# Designing a nanobody against a GYD domain-containing protein

Target, a GYD domain-containing protein from Chloroflexota: MLFFLLANLTDDGLQACVENPDYFAEACDTVKVPGARLLSRYATLGQYDFVVLVEADSAQTMSRLSVVLGANAHVHVESMQAITAHLMSEREEELIRSSEPDRQRSDGPAQAAS

Starting nanobody binder, numbered sequentially rather than by an antibody scheme: EVQLVESGGGVVQPGGSLRLSCAASGFTSSYYFMYWYRQAAGIERELIASILFGRRIRYVDSVKGRFTISRDNSENTMYLQMNSLRAEDTGLYYCARLEFAVSPSGSSKIYWGQGTLVTVSS

Folding the sequences together gives this model.
Amino acid sequence: MLFFLLANLTDDGLQACVENPDYFAEACDTVKVPGARLLSRYATLGQYDFVVLVEADSAQTMSRLSVVLGANAHVHVESMQAITAHLMSEREEELIRSSEPDRQRSDGPAQAAS
Amino acid sequence: EVQLVESGGGVVQPGGSLRLSCAASGFTSSYYFMYWYRQAAGIERELIASILFGRRIRYVDSVKGRFTISRDNSENTMYLQMNSLRAEDTGLYYCARLEFAVSPSGSSKIYWGQGTLVTVSS
Repeated sequence: MLFFLLANLTDDGLQACVENPDYFAEACDTVKVPGARLLSRYATLGQYDFVVLVEADSAQTMSRLSVVLGANAHVHVESMQAITAHLMSEREEELIRSSEPDRQRSDGPAQAAS
Repeated sequence: EVQLVESGGGVVQPGGSLRLSCAASGFTSSYYFMYWYRQAAGIERELIASILFGRRIRYVDSVKGRFTISRDNSENTMYLQMNSLRAEDTGLYYCARLEFAVSPSGSSKIYWGQGTLVTVSS
């Protein structure tokens, strides 16, 4: 399952960044929560300070990761489960597979953007 | 060479106002945090305000509603407008800049100014 972990620094987190400019990256690299894998992280220019892409086996695992990372990295954490957005309905895909090529199928099975 | 220079400190009566400046020069990155810290005699520096990526502004509770961060149009100078000043606001005020590494092999760095003195006394 794919999740976006959305993080905002607390006042302690802002101060920790001054003491160790790389501390959030290090916290992400060292956190260990069984069933969760941190795929990538981004500093963002918006309502969140960091966004972390996570692959996790369950929502319960994401809740555990959020608590552990929130405590260790001094961030307030929200999470959003993500699924691949289908560009076409199942009915439209069936029609394209079985009929004239007047419309292209935009995605493969599962998550591919094609 | 990169440099941060604070200015605008001085002596003011309680209830008065001051405007501090933090002039940044030689920096080329757009990926940075700016901070204001203050240090009273005999204690460690304390964070009082920050601006994250030039957008998100944060204040500690003791200065909320009294202090305001702003920037000039060039974004080379940040200001701290301090209103309703109190004796406990007395101290040396520092500007700091955290620059994030933009490459995987780089390191993020923190830069400090020399400070500007604010004295609030009757």

All structures and binding changes here are computed predictions, not measurements.

## Trial 1: S108W

Binder S108, in CDR3, rests against target P21 and hydrogen-bonds to target D22. Would S108W be a predicted gain or loss for binding?

Prediction: A loss. The variant cannot be placed reliably on the target, perhaps because tryptophan is too bulky for this loop and lacks serine's hydroxyl. The starting design remains the current lead.

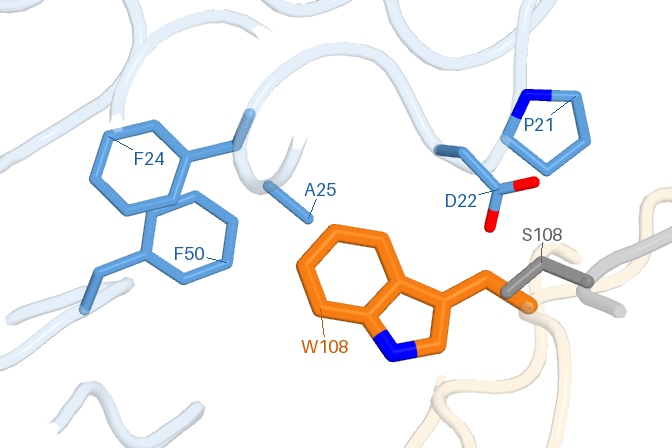
S108W near target P21, D22, F24, A25 and F50, with the old side chain gray, the new one orange and target residues blue. These views use one predicted model apiece and draw its polar contacts as dashes; the text goes by what most predictions agree on, which may be fewer bonds.

## Trial 2: I110M

Binder I110, in CDR3, touches V18 on a target helix. What is the predicted effect of I110M on binding?

Prediction: Negative. No dependable binding geometry emerges, so contacts cannot explain the loss. The current lead keeps isoleucine.

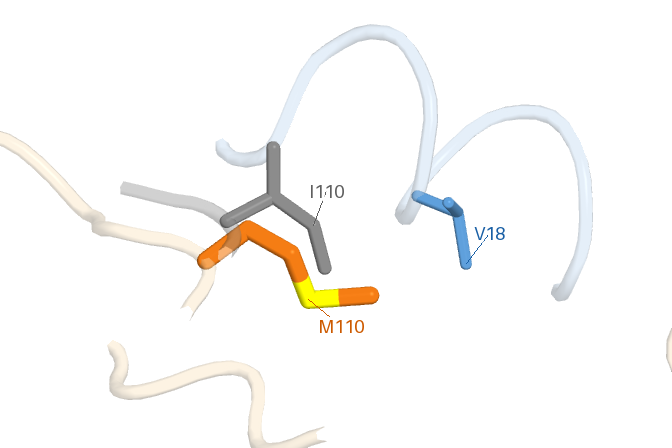
I110M beside target V18.

## Trial 3: L52T/S108N

Binder L52, in CDR2, lies against target L14, while binder S108 meets target P21 and D22. True or false: L52T/S108N strengthens predicted binding.

Prediction: True, binding improves greatly, and this variant becomes the current lead. Binder T52 contacts and hydrogen-bonds to target D49. Binder N108 keeps serine's contacts and adds a hydrogen bond to the backbone of target P21. The bond to target L9's backbone passes from binder R58 to R56. Better polar pairing may explain the gain, but neither mutation can be credited alone.

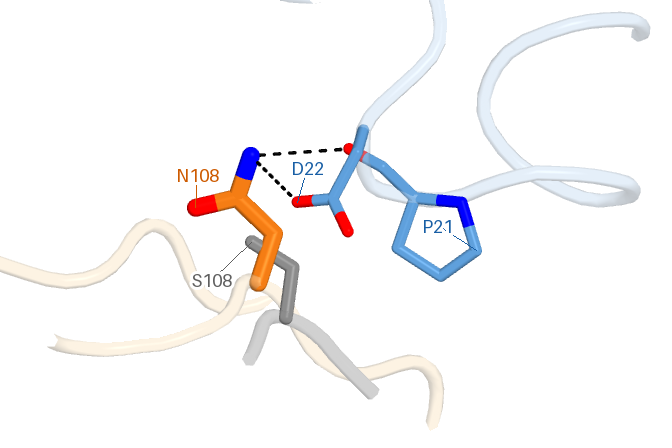
S108N beside target P21 and D22.

## Trial 4: F53V/I110L

Binder F53, in CDR2, covers target A43, T44, L45 and D49, while binder I110 now touches target V18 and P21. Is F53V/I110L expected to gain or lose affinity?

Prediction: Neither; affinity is about the same, and the current lead stands. Binder V53 reaches only target L45, binder L110 reaches only target V18, and binder F100 picks up target A43. The ring's broad contact may be dispensable, although the two mutations could offset each other.

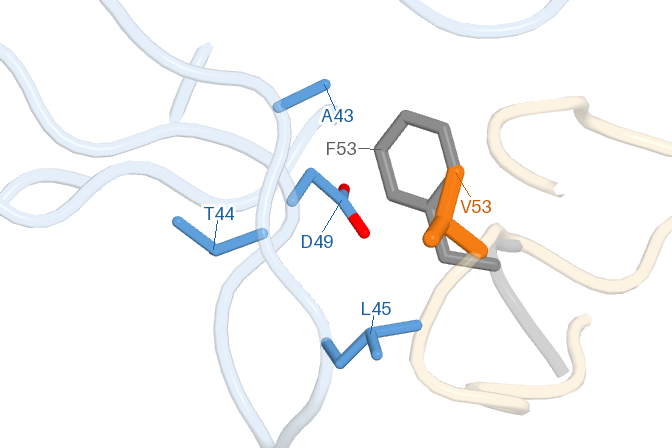
F53V near target A43, T44, L45 and D49.

## Trial 5: V102E

Binder V102, in CDR3, makes no consistent contact with the target. Could V102E give a tighter modelled hold?

Prediction: No, the hold stays similar. Glutamate finds no lasting partner either, which probably explains why the added charge matters little. The mutation is not kept.

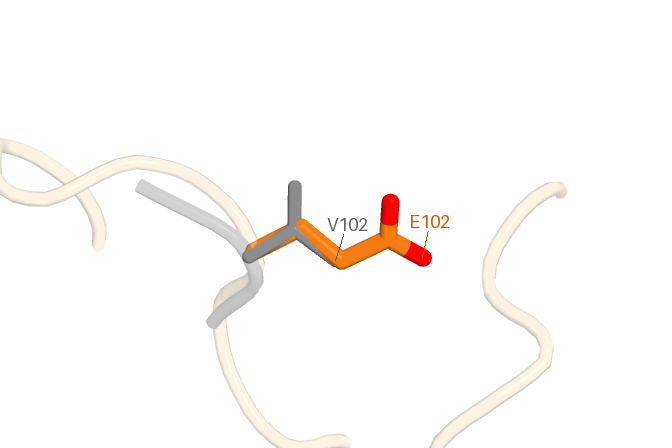
V102E, with no target residue close enough to draw.

## Trial 6: S30D

Binder S30, in CDR1, only grazes target L45. Is the S30D variant expected to bind worse than the current lead?

Prediction: No, it should bind better, and it becomes the current lead. Aspartate adds a negative charge but has the same marginal contact with target L45, so the contacts do not explain the gain.

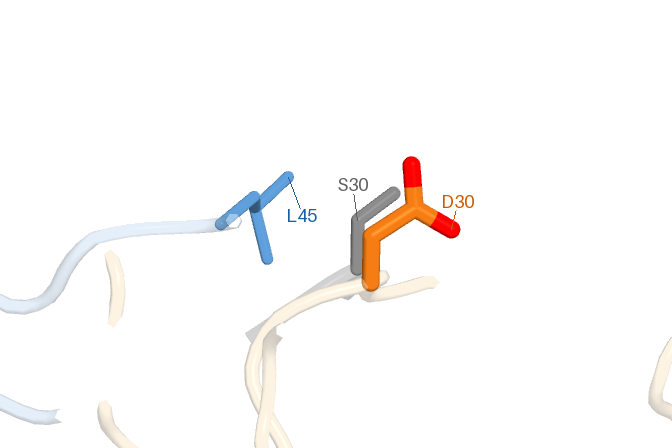
S30D beside target L45.

## Trial 7: I110M

In the current lead, which carries S30D/L52T/S108N, binder I110 sits against target V18 and P21. Would I110M be a predicted gain or loss here?

Prediction: Neither one, so isoleucine stays. Methionine touches only target V18, and binder framework residue Y37 loses contact with target Q15. The same mutation is unfavorable in trial 2, which suggests that the improved interface can absorb a disturbance that the starting one cannot.

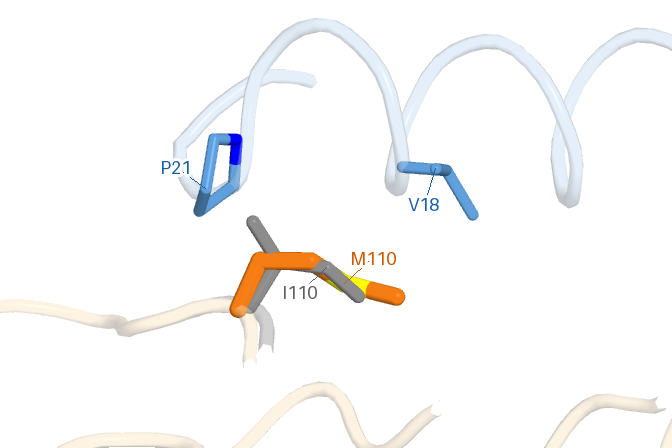
I110M beside target V18 and P21.

## Trial 8: I110W

Binder I110 makes nonpolar contact with target V18 and P21. What is the computed effect of I110W on binding?

Prediction: Strongly negative. The nanobody no longer settles into a credible position. Tryptophan is hydrophobic too, but its double ring probably needs more room than this patch offers. The current lead is unchanged.

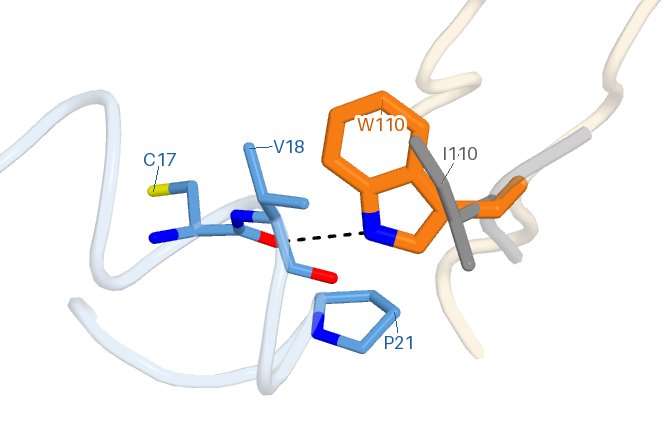
I110W near target C17, V18 and P21.

## Trial 9: N108K

Binder N108 lies against target P21 and hydrogen-bonds to both that residue's backbone and target D22. True or false: N108K strengthens predicted binding.

Prediction: False; binding gets much weaker, and asparagine stays. Lysine touches both target residues and forms a salt bridge with D22, but both hydrogen bonds disappear, and binder Y31 loses target A43. Charge pairing through a long, flexible side chain seems a poor substitute for short, directional bonds here.

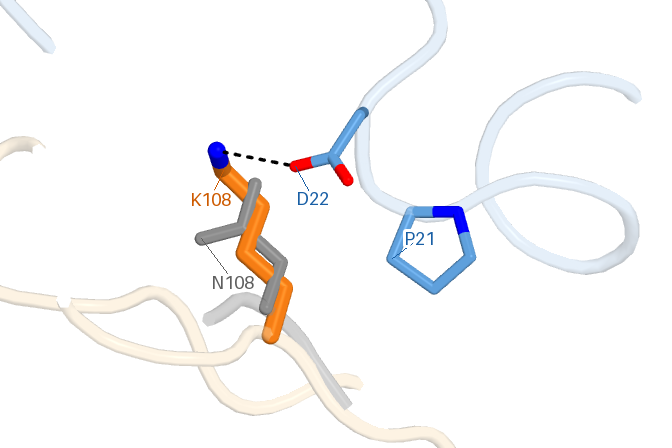
N108K beside target P21 and D22.

## Trial 10: F53M/I110E

Binder F53 spans target A43, T44, L45, D49 and F50, and binder I110 meets target V18 and P21. Does F53M/I110E gain or lose predicted affinity?

Prediction: It loses a great deal and is set aside. The complex is too uncertain to read contacts from. Placing glutamate's charge against a nonpolar patch is a plausible cause, but neither mutation is tested alone.

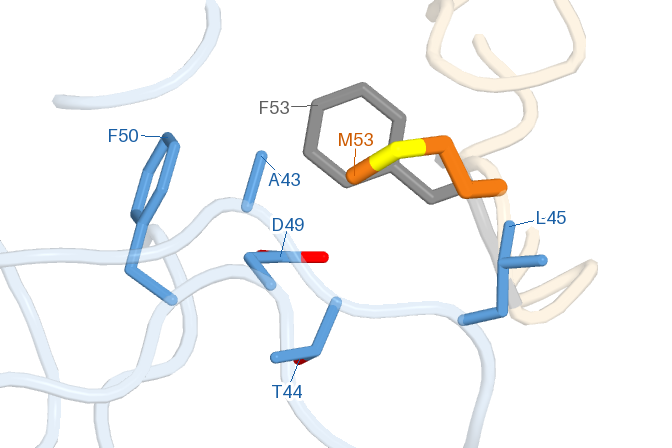
F53M near target A43, T44, L45, D49 and F50.

## Trial 11: R58H/I110Y

Binder R58, in CDR2, forms a salt bridge with target D11 and leans on target L14, while binder I110 contacts target V18 and P21. Could R58H/I110Y tighten the modelled hold?

Prediction: No, the hold is far looser, with no trustworthy bound arrangement. Histidine, shorter and mostly neutral, may forfeit the salt bridge, and tyrosine may crowd the target helix. Their effects cannot be separated, and neither is kept.

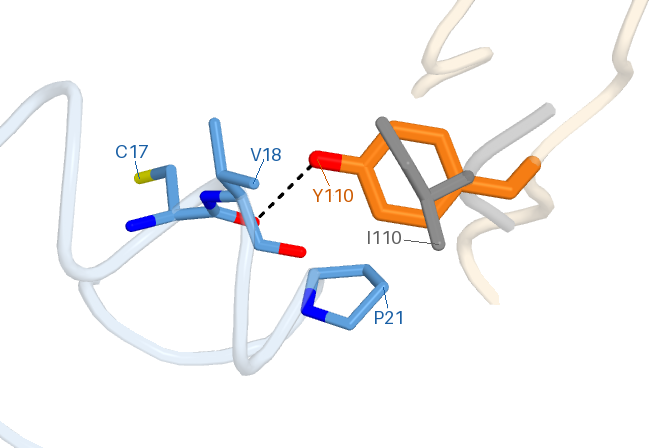
I110Y near target C17, V18 and P21.

## Trial 12: F53R

Binder F53 lies across the target's A43, T44 and L45 and its strand residues D49 and F50. Is F53R expected to bind worse than the current lead?

Prediction: Yes, far worse, so it is dropped. Arginine touches only target L45. Binder Y37 loses its hydrogen bond and packing with target Q15, and binder T52 loses its bond to target D49, though binder R58 regains one to target L9's backbone. A long, charged side chain probably suits this largely nonpolar surface poorly, especially as it forms no salt bridge with target D49.

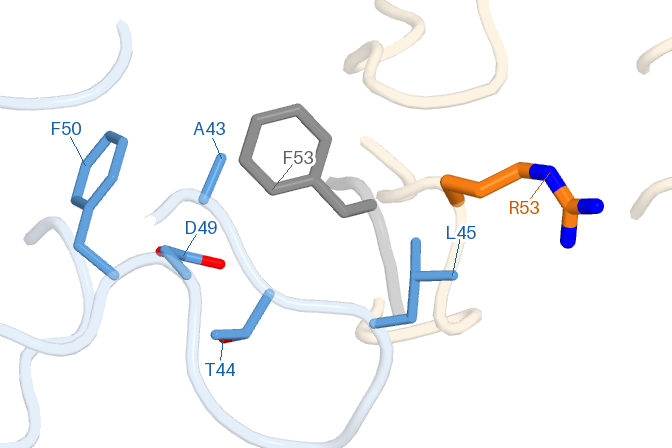
F53R near target A43, T44, L45, D49 and F50.

## Trial 13: F53W

The ring of binder F53 touches target A43, T44, L45, D49 and F50. Would F53W be a gain or a loss for computed binding?

Prediction: A loss, and the current lead stands. Tryptophan keeps target A43, T44 and L45 but gives up D49 and F50, while binder Y31 loses target L45. The larger ring may fit awkwardly and disturb its neighbors.

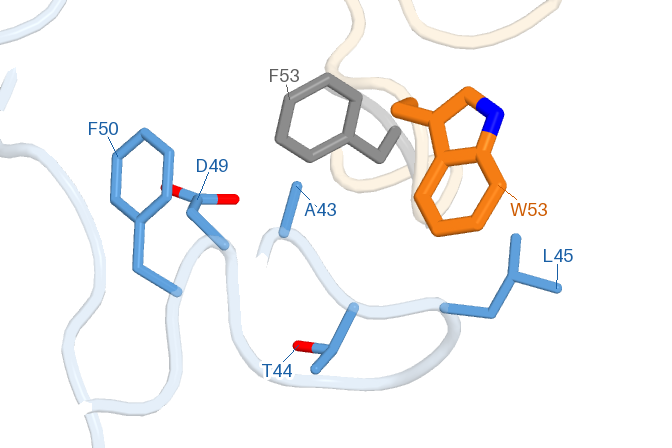
F53W near target A43, T44, L45, D49 and F50.

## Trial 14: N108L

Binder N108 hydrogen-bonds to target D22 and the backbone of target P21. What is the predicted effect of N108L on binding?

Prediction: Strongly negative, so asparagine is retained. Leucine still touches target P21, but its only hydrogen bond runs from its own backbone to target D22. Binder Y31 and Y37 also lose target A43 and Q15, respectively. Since leucine is close to asparagine in size, the missing polar amide is the likely cause.

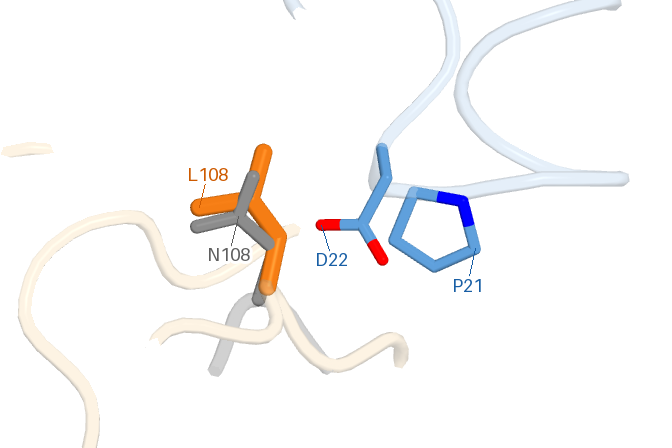
N108L beside target P21 and D22.

## Trial 15: R56L

Binder R56, in CDR2, contacts target N8, hydrogen-bonds to it and to target L9's backbone, and forms a salt bridge with target D49. True or false: R56L strengthens modelled binding.

Prediction: False; binding gets weaker, and arginine stays. Leucine still touches target N8 but makes none of the polar links. Binder R58 takes over the bond to target L9, which apparently does not make up the difference.

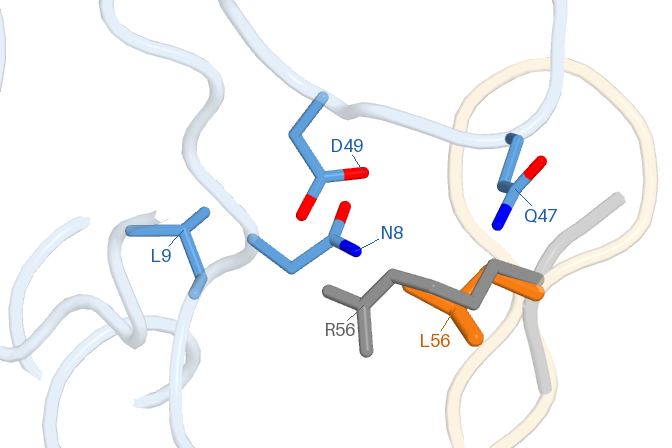
R56L near target N8, L9, Q47 and D49.

## Trial 16: I110V

Binder I110 rests on target V18 and P21. Is I110V expected to gain or lose affinity?

Prediction: Neither; affinity is essentially unchanged. Valine keeps both contacts, suggesting that a slightly smaller branched, nonpolar side chain is enough. The current lead keeps isoleucine.

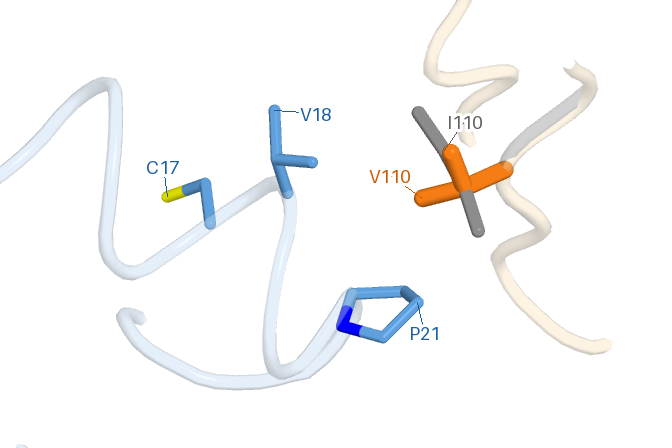
I110V near target C17, V18 and P21.

## Trial 17: Y59N

Binder Y59, in CDR2, just brushes target D11. Could Y59N give a tighter predicted hold?

Prediction: No, the hold stays similar, and tyrosine remains. Asparagine makes no persistent target contact, and binder Y37 loses its hydrogen bond and packing with target Q15. These interactions seem to contribute little.

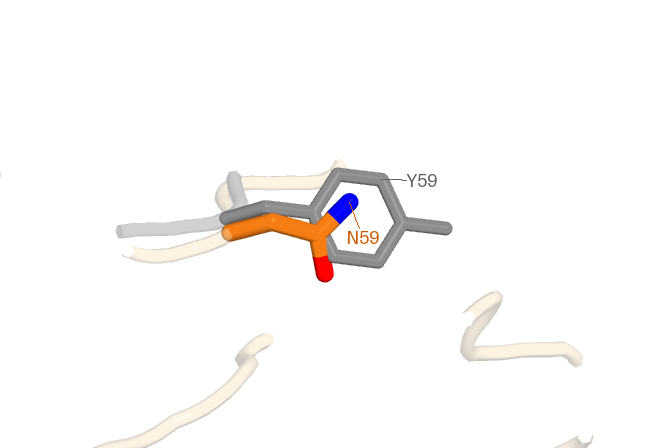
Y59N, with no target residue near enough to show.

## Trial 18: F53A

Binder F53 contacts target A43, T44, L45, D49 and F50. Is F53A expected to bind worse than the current lead?

Prediction: No, it should bind better, and it becomes the current lead. Alanine only skims target T44 and L45, binder Y37 loses target Q15, and binder T52 loses its hydrogen bond to target D49. These losses do not explain the gain. Removing bulk may let the binder seat more comfortably, which would fit the poorer tryptophan and arginine variants and the neutral pair containing valine.

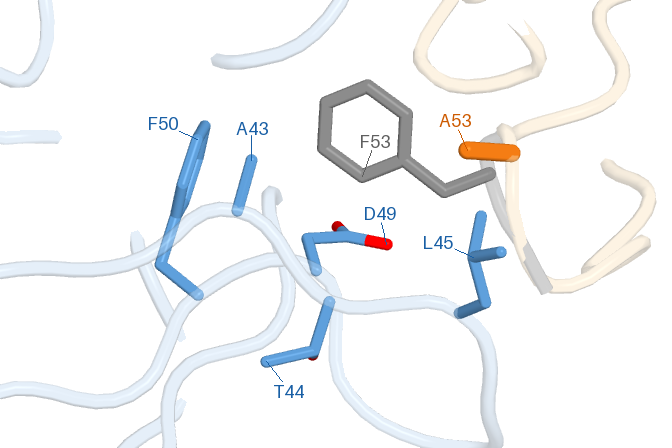
F53A near target A43, T44, L45, D49 and F50.

## What this target wants from a binder

The best design overall carries S30D/L52T/F53A/S108N. Its interface is modelled with confidence, and it is predicted to bind far better than the start.

Final sequence: EVQLVESGGGVVQPGGSLRLSCAASGFTSDYYFMYWYRQAAGIERELIASITAGRRIRYVDSVKGRFTISRDNSENTMYLQMNSLRAEDTGLYYCARLEFAVSPSGSNKIYWGQGTLVTVSS

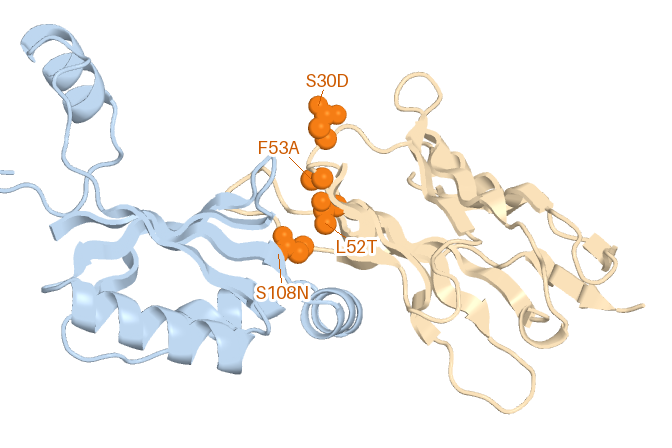
The final complex, with the target pale blue, the binder pale orange and the side chains changed by S30D/L52T/F53A/S108N as orange spheres.

The predictions favor nonpolar and aromatic cover for target L14, C17, V18 and P21, supplied by binder F33, Y35, Y37, L98, I110 and W112. Of these, only position 110 is varied. It suits a compact aliphatic side chain such as isoleucine or valine, while tolerance of methionine depends on the background. Tryptophan is strongly disfavored, and glutamate and tyrosine are suspect, though tested only in pairs.

The predictions also favor well-matched polar groups: binder N108 against target P21 and D22, and binder R56 against target N8, L9 and D49. They argue against lysine, leucine or tryptophan at 108 and leucine at 56. Binder R58's salt bridge with target D11 may be worth preserving, although no trial isolates it.

Near target L45, the predictions favor aspartate at binder position 30, for unclear reasons, and alanine at 53, where arginine and tryptophan are best avoided. At 53, a small side chain gives better predicted binding than a ring that touches more of the target.